Interviewer: The target is an NAD(P)-binding protein with this sequence: MNLLKCDSWAVILNNSDKESKAYKILDELKRNMYKVVAIDEEKKPIEGIDVYECLKDVPHNIDVVAIIDKQSKMDVILEEVELLDIQNMWFEKGSFSEMMIKKTKDLKLNIEYNLSLYDELTR

The starting minibinder is: PPGIEREDYERLQEIRREAGRERDPRRQSEPFHRLRRILIAYKRLKVYDREVLEILYEIAQYLRNPLDREQLLDFIELVLRKGWESGNGDLFR

Predicted complex (target, then binder):
Amino acid sequence: MNLLKCDSWAVILNNSDKESKAYKILDELKRNMYKVVAIDEEKKPIEGIDVYECLKDVPHNIDVVAIIDKQSKMDVILEEVELLDIQNMWFEKGSFSEMMIKKTKDLKLNIEYNLSLYDELTR
Amino acid sequence: PPGIEREDYERLQEIRREAGRERDPRRQSEPFHRLRRILIAYKRLKVYDREVLEILYEIAQYLRNPLDREQLLDFIELVLRKGWESGNGDLFR
Repeated sequence: MNLLKCDSWAVILNNSDKESKAYKILDELKRNMYKVVAIDEEKKPIEGIDVYECLKDVPHNIDVVAIIDKQSKMDVILEEVELLDIQNMWFEKGSFSEMMIKKTKDLKLNIEYNLSLYDELTR
Repeated sequence: PPGIEREDYERLQEIRREAGRERDPRRQSEPFHRLRRILIAYKRLKVYDREVLEILYEIAQYLRNPLDREQLLDFIELVLRKGWESGNGDLFR
């Protein structure tokens, strides 16, 4: 279960600040040859990265959904993950609760929540 | 070539040939996907042979999707810069 071997990623931005770790992780995923898209309800453009309003709008398969900042609409995100049969999620530190981790495990998702994605990408 | 398994080097050669024959960017997505998997797997080894870089550059020239081409070219530049900083001048052409 090494999610870093998966090549198609989606980063959930929703309300993330442009100076946030989420934007830095987008850049690092791109620099490390990952296929990465951003999910943003406002569809704010990002240079060099395709931006979609929601996961179901992405025109290709997604291996890993990355949650970097805490999301107020996590239940909507999880519904799309299940609908699209996405198997893997990465939760950066500070983005999750114990309840959410239990819920994602009950859905039988492969999740990473102990490692820092930013640290792994910049190592 | 040192630092890359022979099977993966042969796969790079196959990807180069497929990218060179295919003109439809949608059909190029599959060989580029296989390329990503190889490069992601070898990132930590940081062994970037000149022959490998020449193959990557050739693949980049065949890619019709401008974002994919730019990403691959940026990766090649990053590797070349790392090679220069480490004193490995053979990575430059």

Where do they meet?

Designer: Binder helices 2 and 4 surround the target's Met33, in a loop flanked by Lys30, Lys35 and Asp7. All structures and binding effects here come from computation, not experiment.

Interviewer: Binder Gln71 hydrogen-bonds to the target backbone at Lys30 and Tyr34. Is Q71V expected to increase affinity?

Designer: No, a large decrease is expected, and no reliable pose emerges. Valine's side chain cannot form those bonds, which probably explains it.

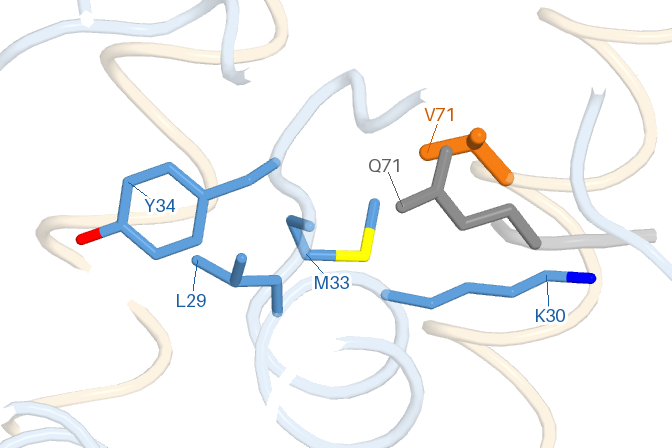
Q71V, with the old side chain gray, the new one orange, and target Leu29, Lys30, Met33 and Tyr34 blue. In every panel, a dashed line is a polar contact in that particular model; the text goes by what most predictions agree on, which may be fewer bonds.

Interviewer: Binder loop residue Lys43 hydrogen-bonds to target Asn32. Does K43I tighten or loosen the modelled complex?

Designer: It loosens it greatly, leaving the placement uncertain. A branched, nonpolar side chain may suit this polar edge poorly.

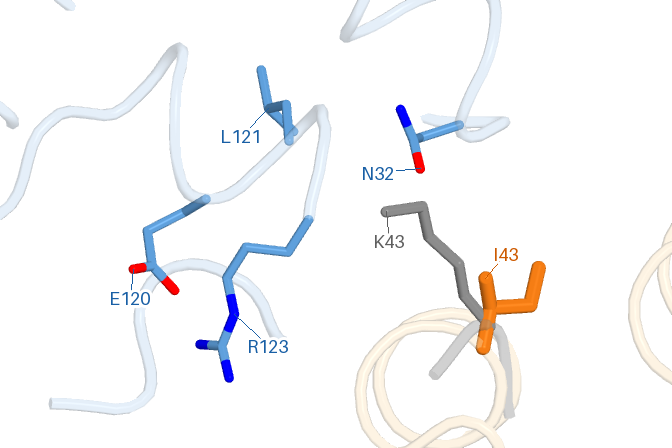
K43I near target Asn32, Glu120, Leu121 and Arg123.

Interviewer: On binder helix 2, His33 hydrogen-bonds to target Asp7. Any benefit from H33D?

Designer: Yes, a predicted benefit, so this becomes the reference, the best design so far and the basis for subsequent variants. The aspartate forms a salt bridge with target Lys35, and binder Arg37 now touches target Asp7. These gains apparently outweigh repulsion between the two aspartates.

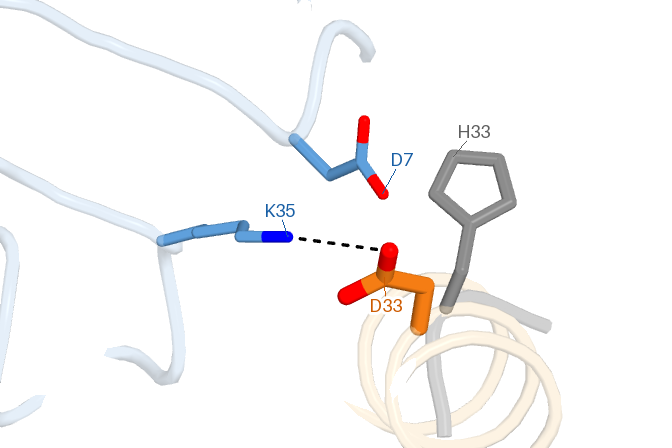
H33D with target Asp7 and Lys35.

Interviewer: That Arg37 also forms a salt bridge with target Asp7. What is the expected effect of R37Q?

Designer: It is expected to diminish binding. Glutamine keeps the contact without the charge pairing, and binder Glu70 loses its bridge to target Lys30. Either loss could contribute.

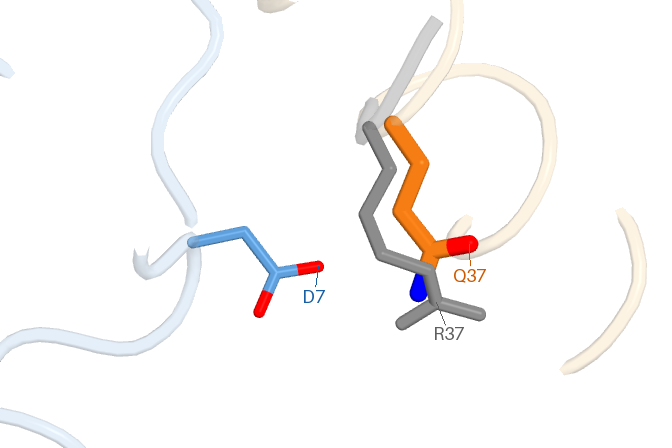
R37Q beside target Asp7.

Interviewer: Binder Asp33 pairs with target Lys35, while binder Arg36 hydrogen-bonds to the target backbone at Met33 and Tyr34. Do D33P and R36G make the binder stick better?

Designer: No, predicted binding is far worse, with no dependable pose. Both side-chain interactions are removed, and proline and glycine could each destabilize helix 2.

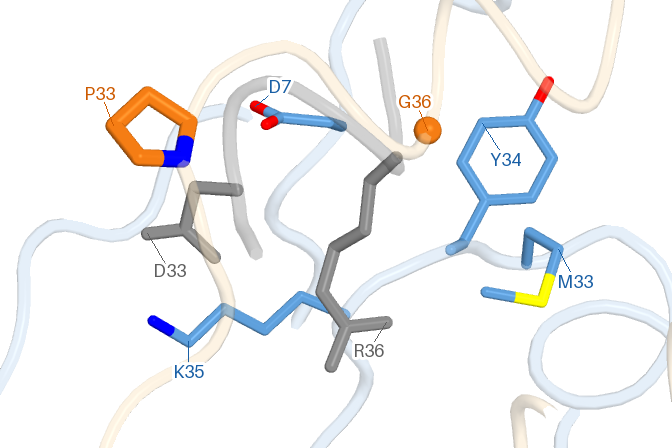
D33P and R36G laid onto the reference pose, with target Asp7, Met33, Tyr34 and Lys35.

Interviewer: Binder Phe75 rests against target Met33. Is F75P expected to raise affinity?

Designer: No, a steep drop is expected, and the docking is unresolved. Proline likely disrupts helix 4 while removing a good hydrophobic partner for methionine.

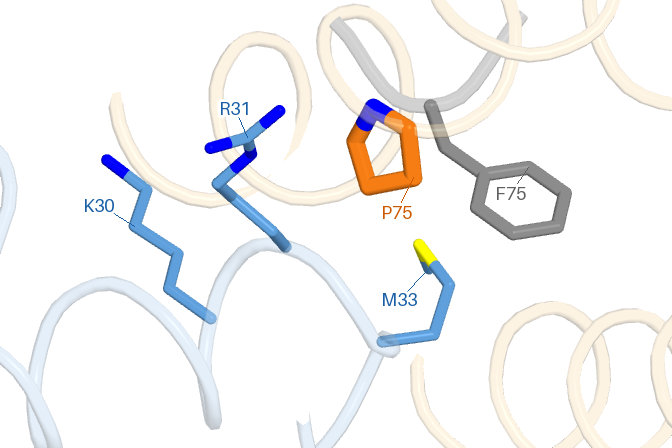
F75P superimposed on the reference pose, near target Lys30, Arg31 and Met33.

Interviewer: On binder helix 2, Ser29 grazes target Lys35, and Ile40 contacts target Asp7, Met33 and Tyr34. Do S29E and I40R tighten or loosen the complex?

Designer: They tighten the modelled complex, and both enter the reference. Binder Arg40 keeps those contacts, reaches target Asn32, forms a salt bridge with target Asp7 and hydrogen-bonds to the target's Met33 backbone. Binder Glu29 stays peripheral. The arginine's contacts suggest an explanation, but neither mutation is assessed alone.

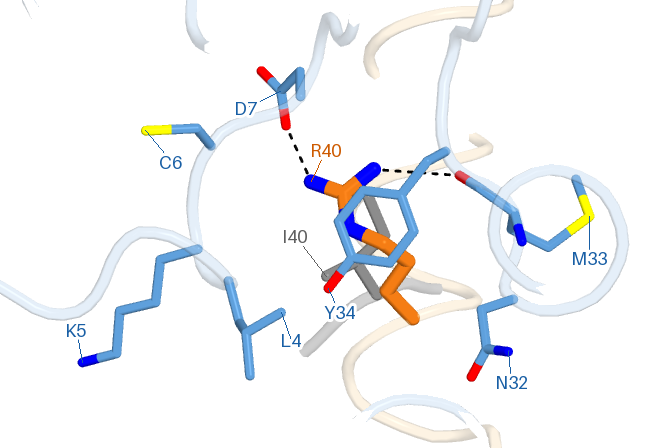
I40R among target residues including Asp7, Asn32, Met33 and Tyr34.

Interviewer: On binder helix 4, Glu70 pairs with target Lys30, and Gln71 grips the target backbone. Any benefit from E70K with Q71D?

Designer: None; they are a major predicted liability. Binder Asp71 takes over the salt bridge but loses the backbone bonds, while binder Lys70 finds no stable partner. The new charge pair seemingly cannot replace the original arrangement.

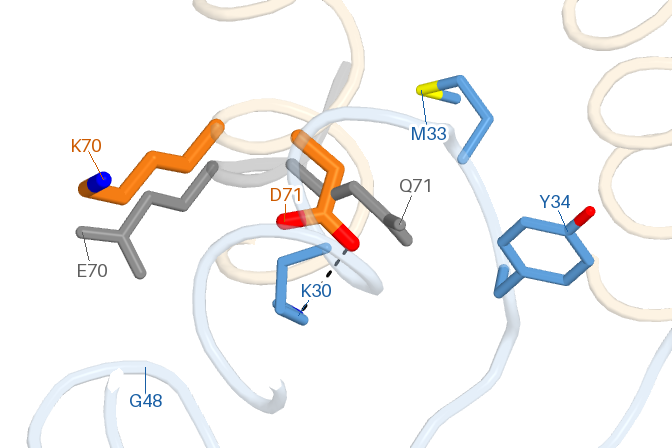
E70K and Q71D with target Lys30, Met33, Tyr34 and Gly48.

Interviewer: Phe32, on binder helix 2, now only brushes target Met33. What should F32I do to binding?

Designer: It is expected to diminish it sharply. Isoleucine makes no lasting contact, and binder Asp33 and Arg37 lose their salt bridges. Perhaps the ring helps position the helix.

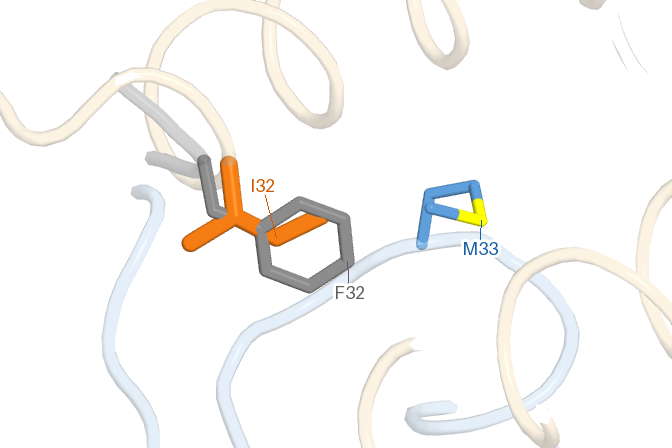
F32I near target Met33.

Interviewer: Binder Arg40 engages the target's Asp7 and Met33 backbone. Does R40W make the binder hold on better?

Designer: No, computed binding is much worse. Tryptophan spreads onto target Lys5 and Cys6 but makes neither polar bond. The pose shifts, and binder Glu70 loses its salt bridge. Bulk appears a poor substitute for matched charge.

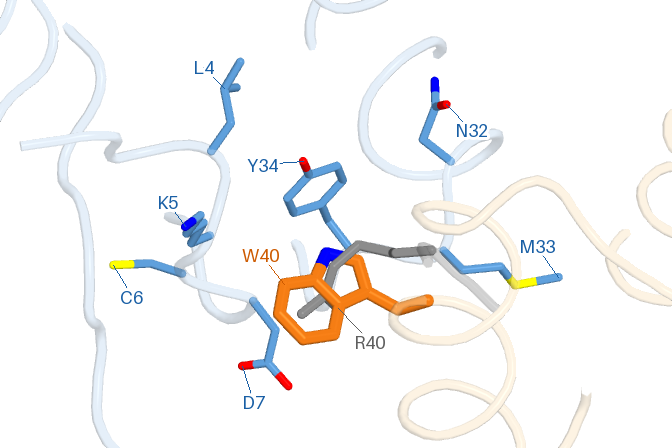
R40W with target residues including Lys5, Cys6, Asp7, Met33 and Tyr34.

Interviewer: Binder Asp33 pairs with target Lys35, and binder Arg36 lies along target Met33, Tyr34 and Lys35. Are D33E and R36V expected to increase affinity?

Designer: No, a large decrease is expected, without a trustworthy pose. Valine may be too short to cover that stretch, though the glutamate could also contribute.

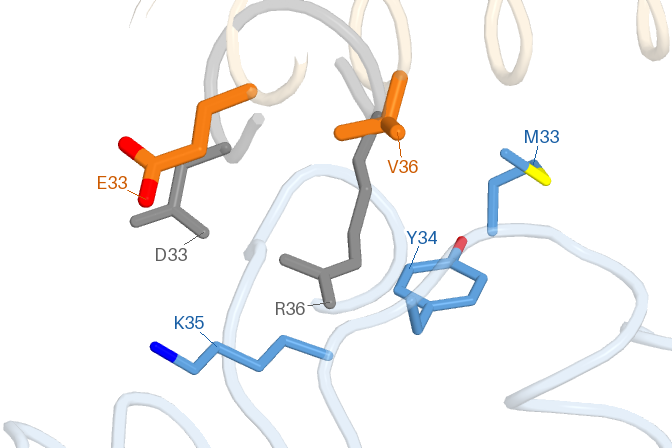
D33E and R36V beside target Met33, Tyr34 and Lys35.

Interviewer: Binder Arg37 pairs with target Asp7, and binder Lys43 bonds to target Asn32. Do R37S and K43H tighten or loosen the complex?

Designer: Neither; modelled binding is about unchanged, and the reference stays. Serine loses steady contact, and histidine just skims target Arg31 and Asn32. Both original bonds therefore look dispensable, so their loss alone probably doesn't explain R37Q or K43I.

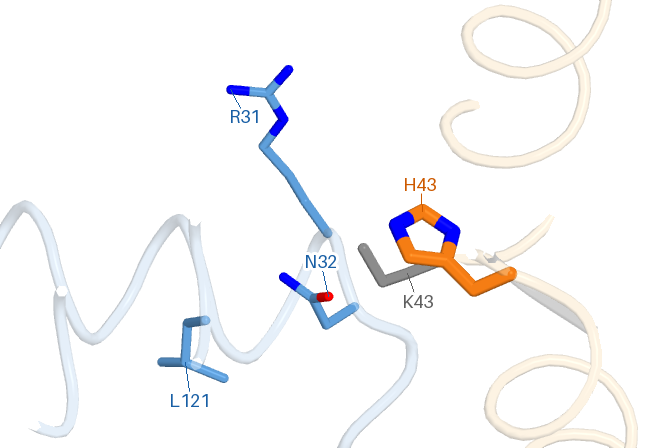
K43H near target Arg31, Asn32 and Leu121.

Interviewer: Binder Arg36 spans target Met33 through Lys35. Any benefit from R36A alone?

Designer: None; it is a severe predicted liability. Alanine reaches only target Met33, and binder Asp33 loses its salt bridge, suggesting that arginine also organizes its neighbors.

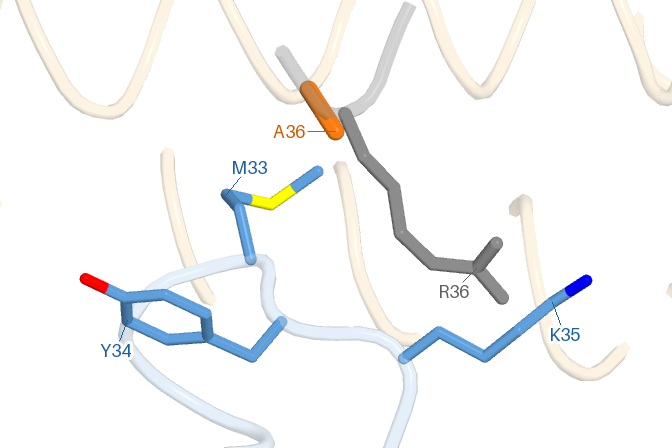
R36A with target Met33, Tyr34 and Lys35.

Interviewer: With binder Arg36 covering that stretch and binder Lys43 bonded to target Asn32, what is expected from R36Y plus K43T?

Designer: Much weaker binding is expected. Tyrosine covers the same stretch plus target Asp7, but threonine makes no steady contact, and binder Glu70 loses its salt bridge. Coverage alone seems insufficient, though either mutation could be responsible.

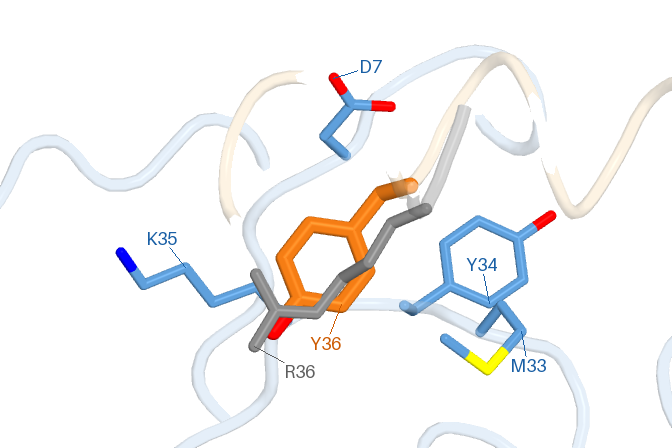
R36Y with target Asp7, Met33, Tyr34 and Lys35.

Interviewer: Asp49, in a binder loop, has no consistent target contact. Does D49P make the binder stick better?

Designer: Yes, predicted binding improves, and D49P joins the reference. Proline makes no steady contact either, so contacts don't explain this. It might stiffen the loop in a useful shape.

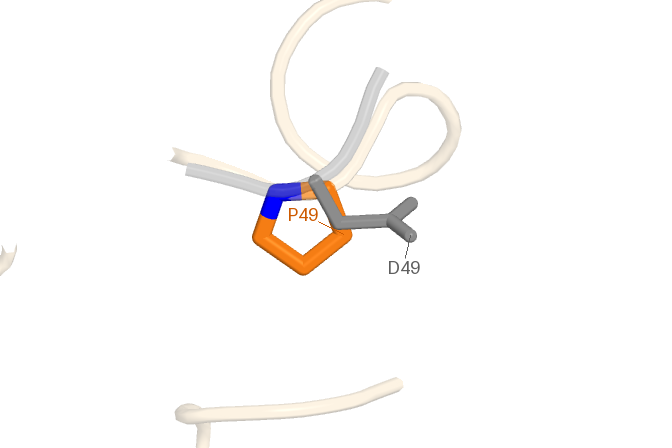
D49P, with no target residue close enough to draw.

Interviewer: Binder Arg36 lies across target Met33 through Lys35, while Glu85 on binder helix 4 has no stable target partner. Are R36K and E85F expected to increase affinity?

Designer: No, a large decrease is expected. Lysine touches only target Met33, phenylalanine stays unengaged, and binder Leu67 loses contact with target Ile49. Positive charge may not replace arginine's broad, flat tip, although E85F could also be costly.

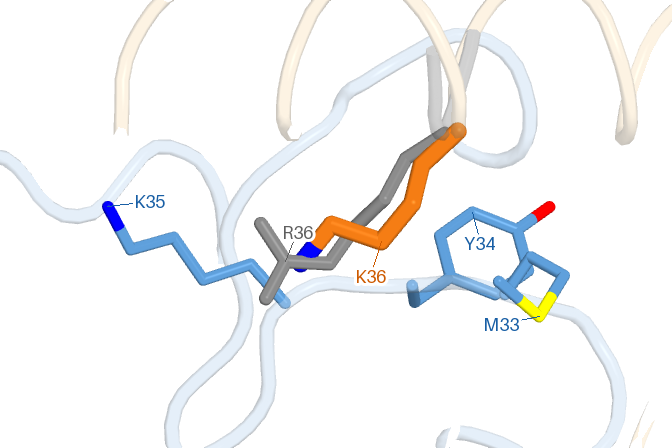
R36K beside target Met33, Tyr34 and Lys35.

Interviewer: Which design ranks best overall?

Designer: The one carrying S29E, H33D, I40R and D49P. Its predicted binding is far better than the start's, with a confidently modelled interface. Its sequence is: PPGIEREDYERLQEIRREAGRERDPRRQEEPFDRLRRILRAYKRLKVYPREVLEILYEIAQYLRNPLDREQLLDFIELVLRKGWESGNGDLFR

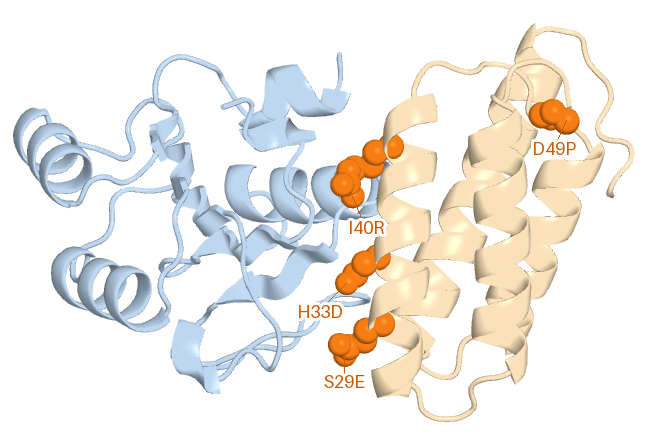
The final complex, with the target pale blue, the binder pale orange, and side chains differing from the start as orange spheres.

Interviewer: What does this target want from a binder?

Designer: The predictions favor hydrophobic cover for target Met33 from binder Leu39 and Phe75, with binder Leu67 against the target loop from Gly48 to Asp50. Around that core, they favor long polar binder side chains: Gln71 and Arg40 bonding to the target backbone, and Arg36 lying along target Met33 through Lys35. Complementary charges complete the interface, with binder Asp33 facing target Lys35, binder Arg40 facing target Asp7, and binder Glu70 facing target Lys30.

Within the binder, they also favor keeping Phe32 and placing proline at 49, despite little direct contact, while positions 37 and 43 tolerate some replacements but not others. They argue against replacing Arg36, shortening Gln71, putting tryptophan at 40, or introducing helix breakers at the interface.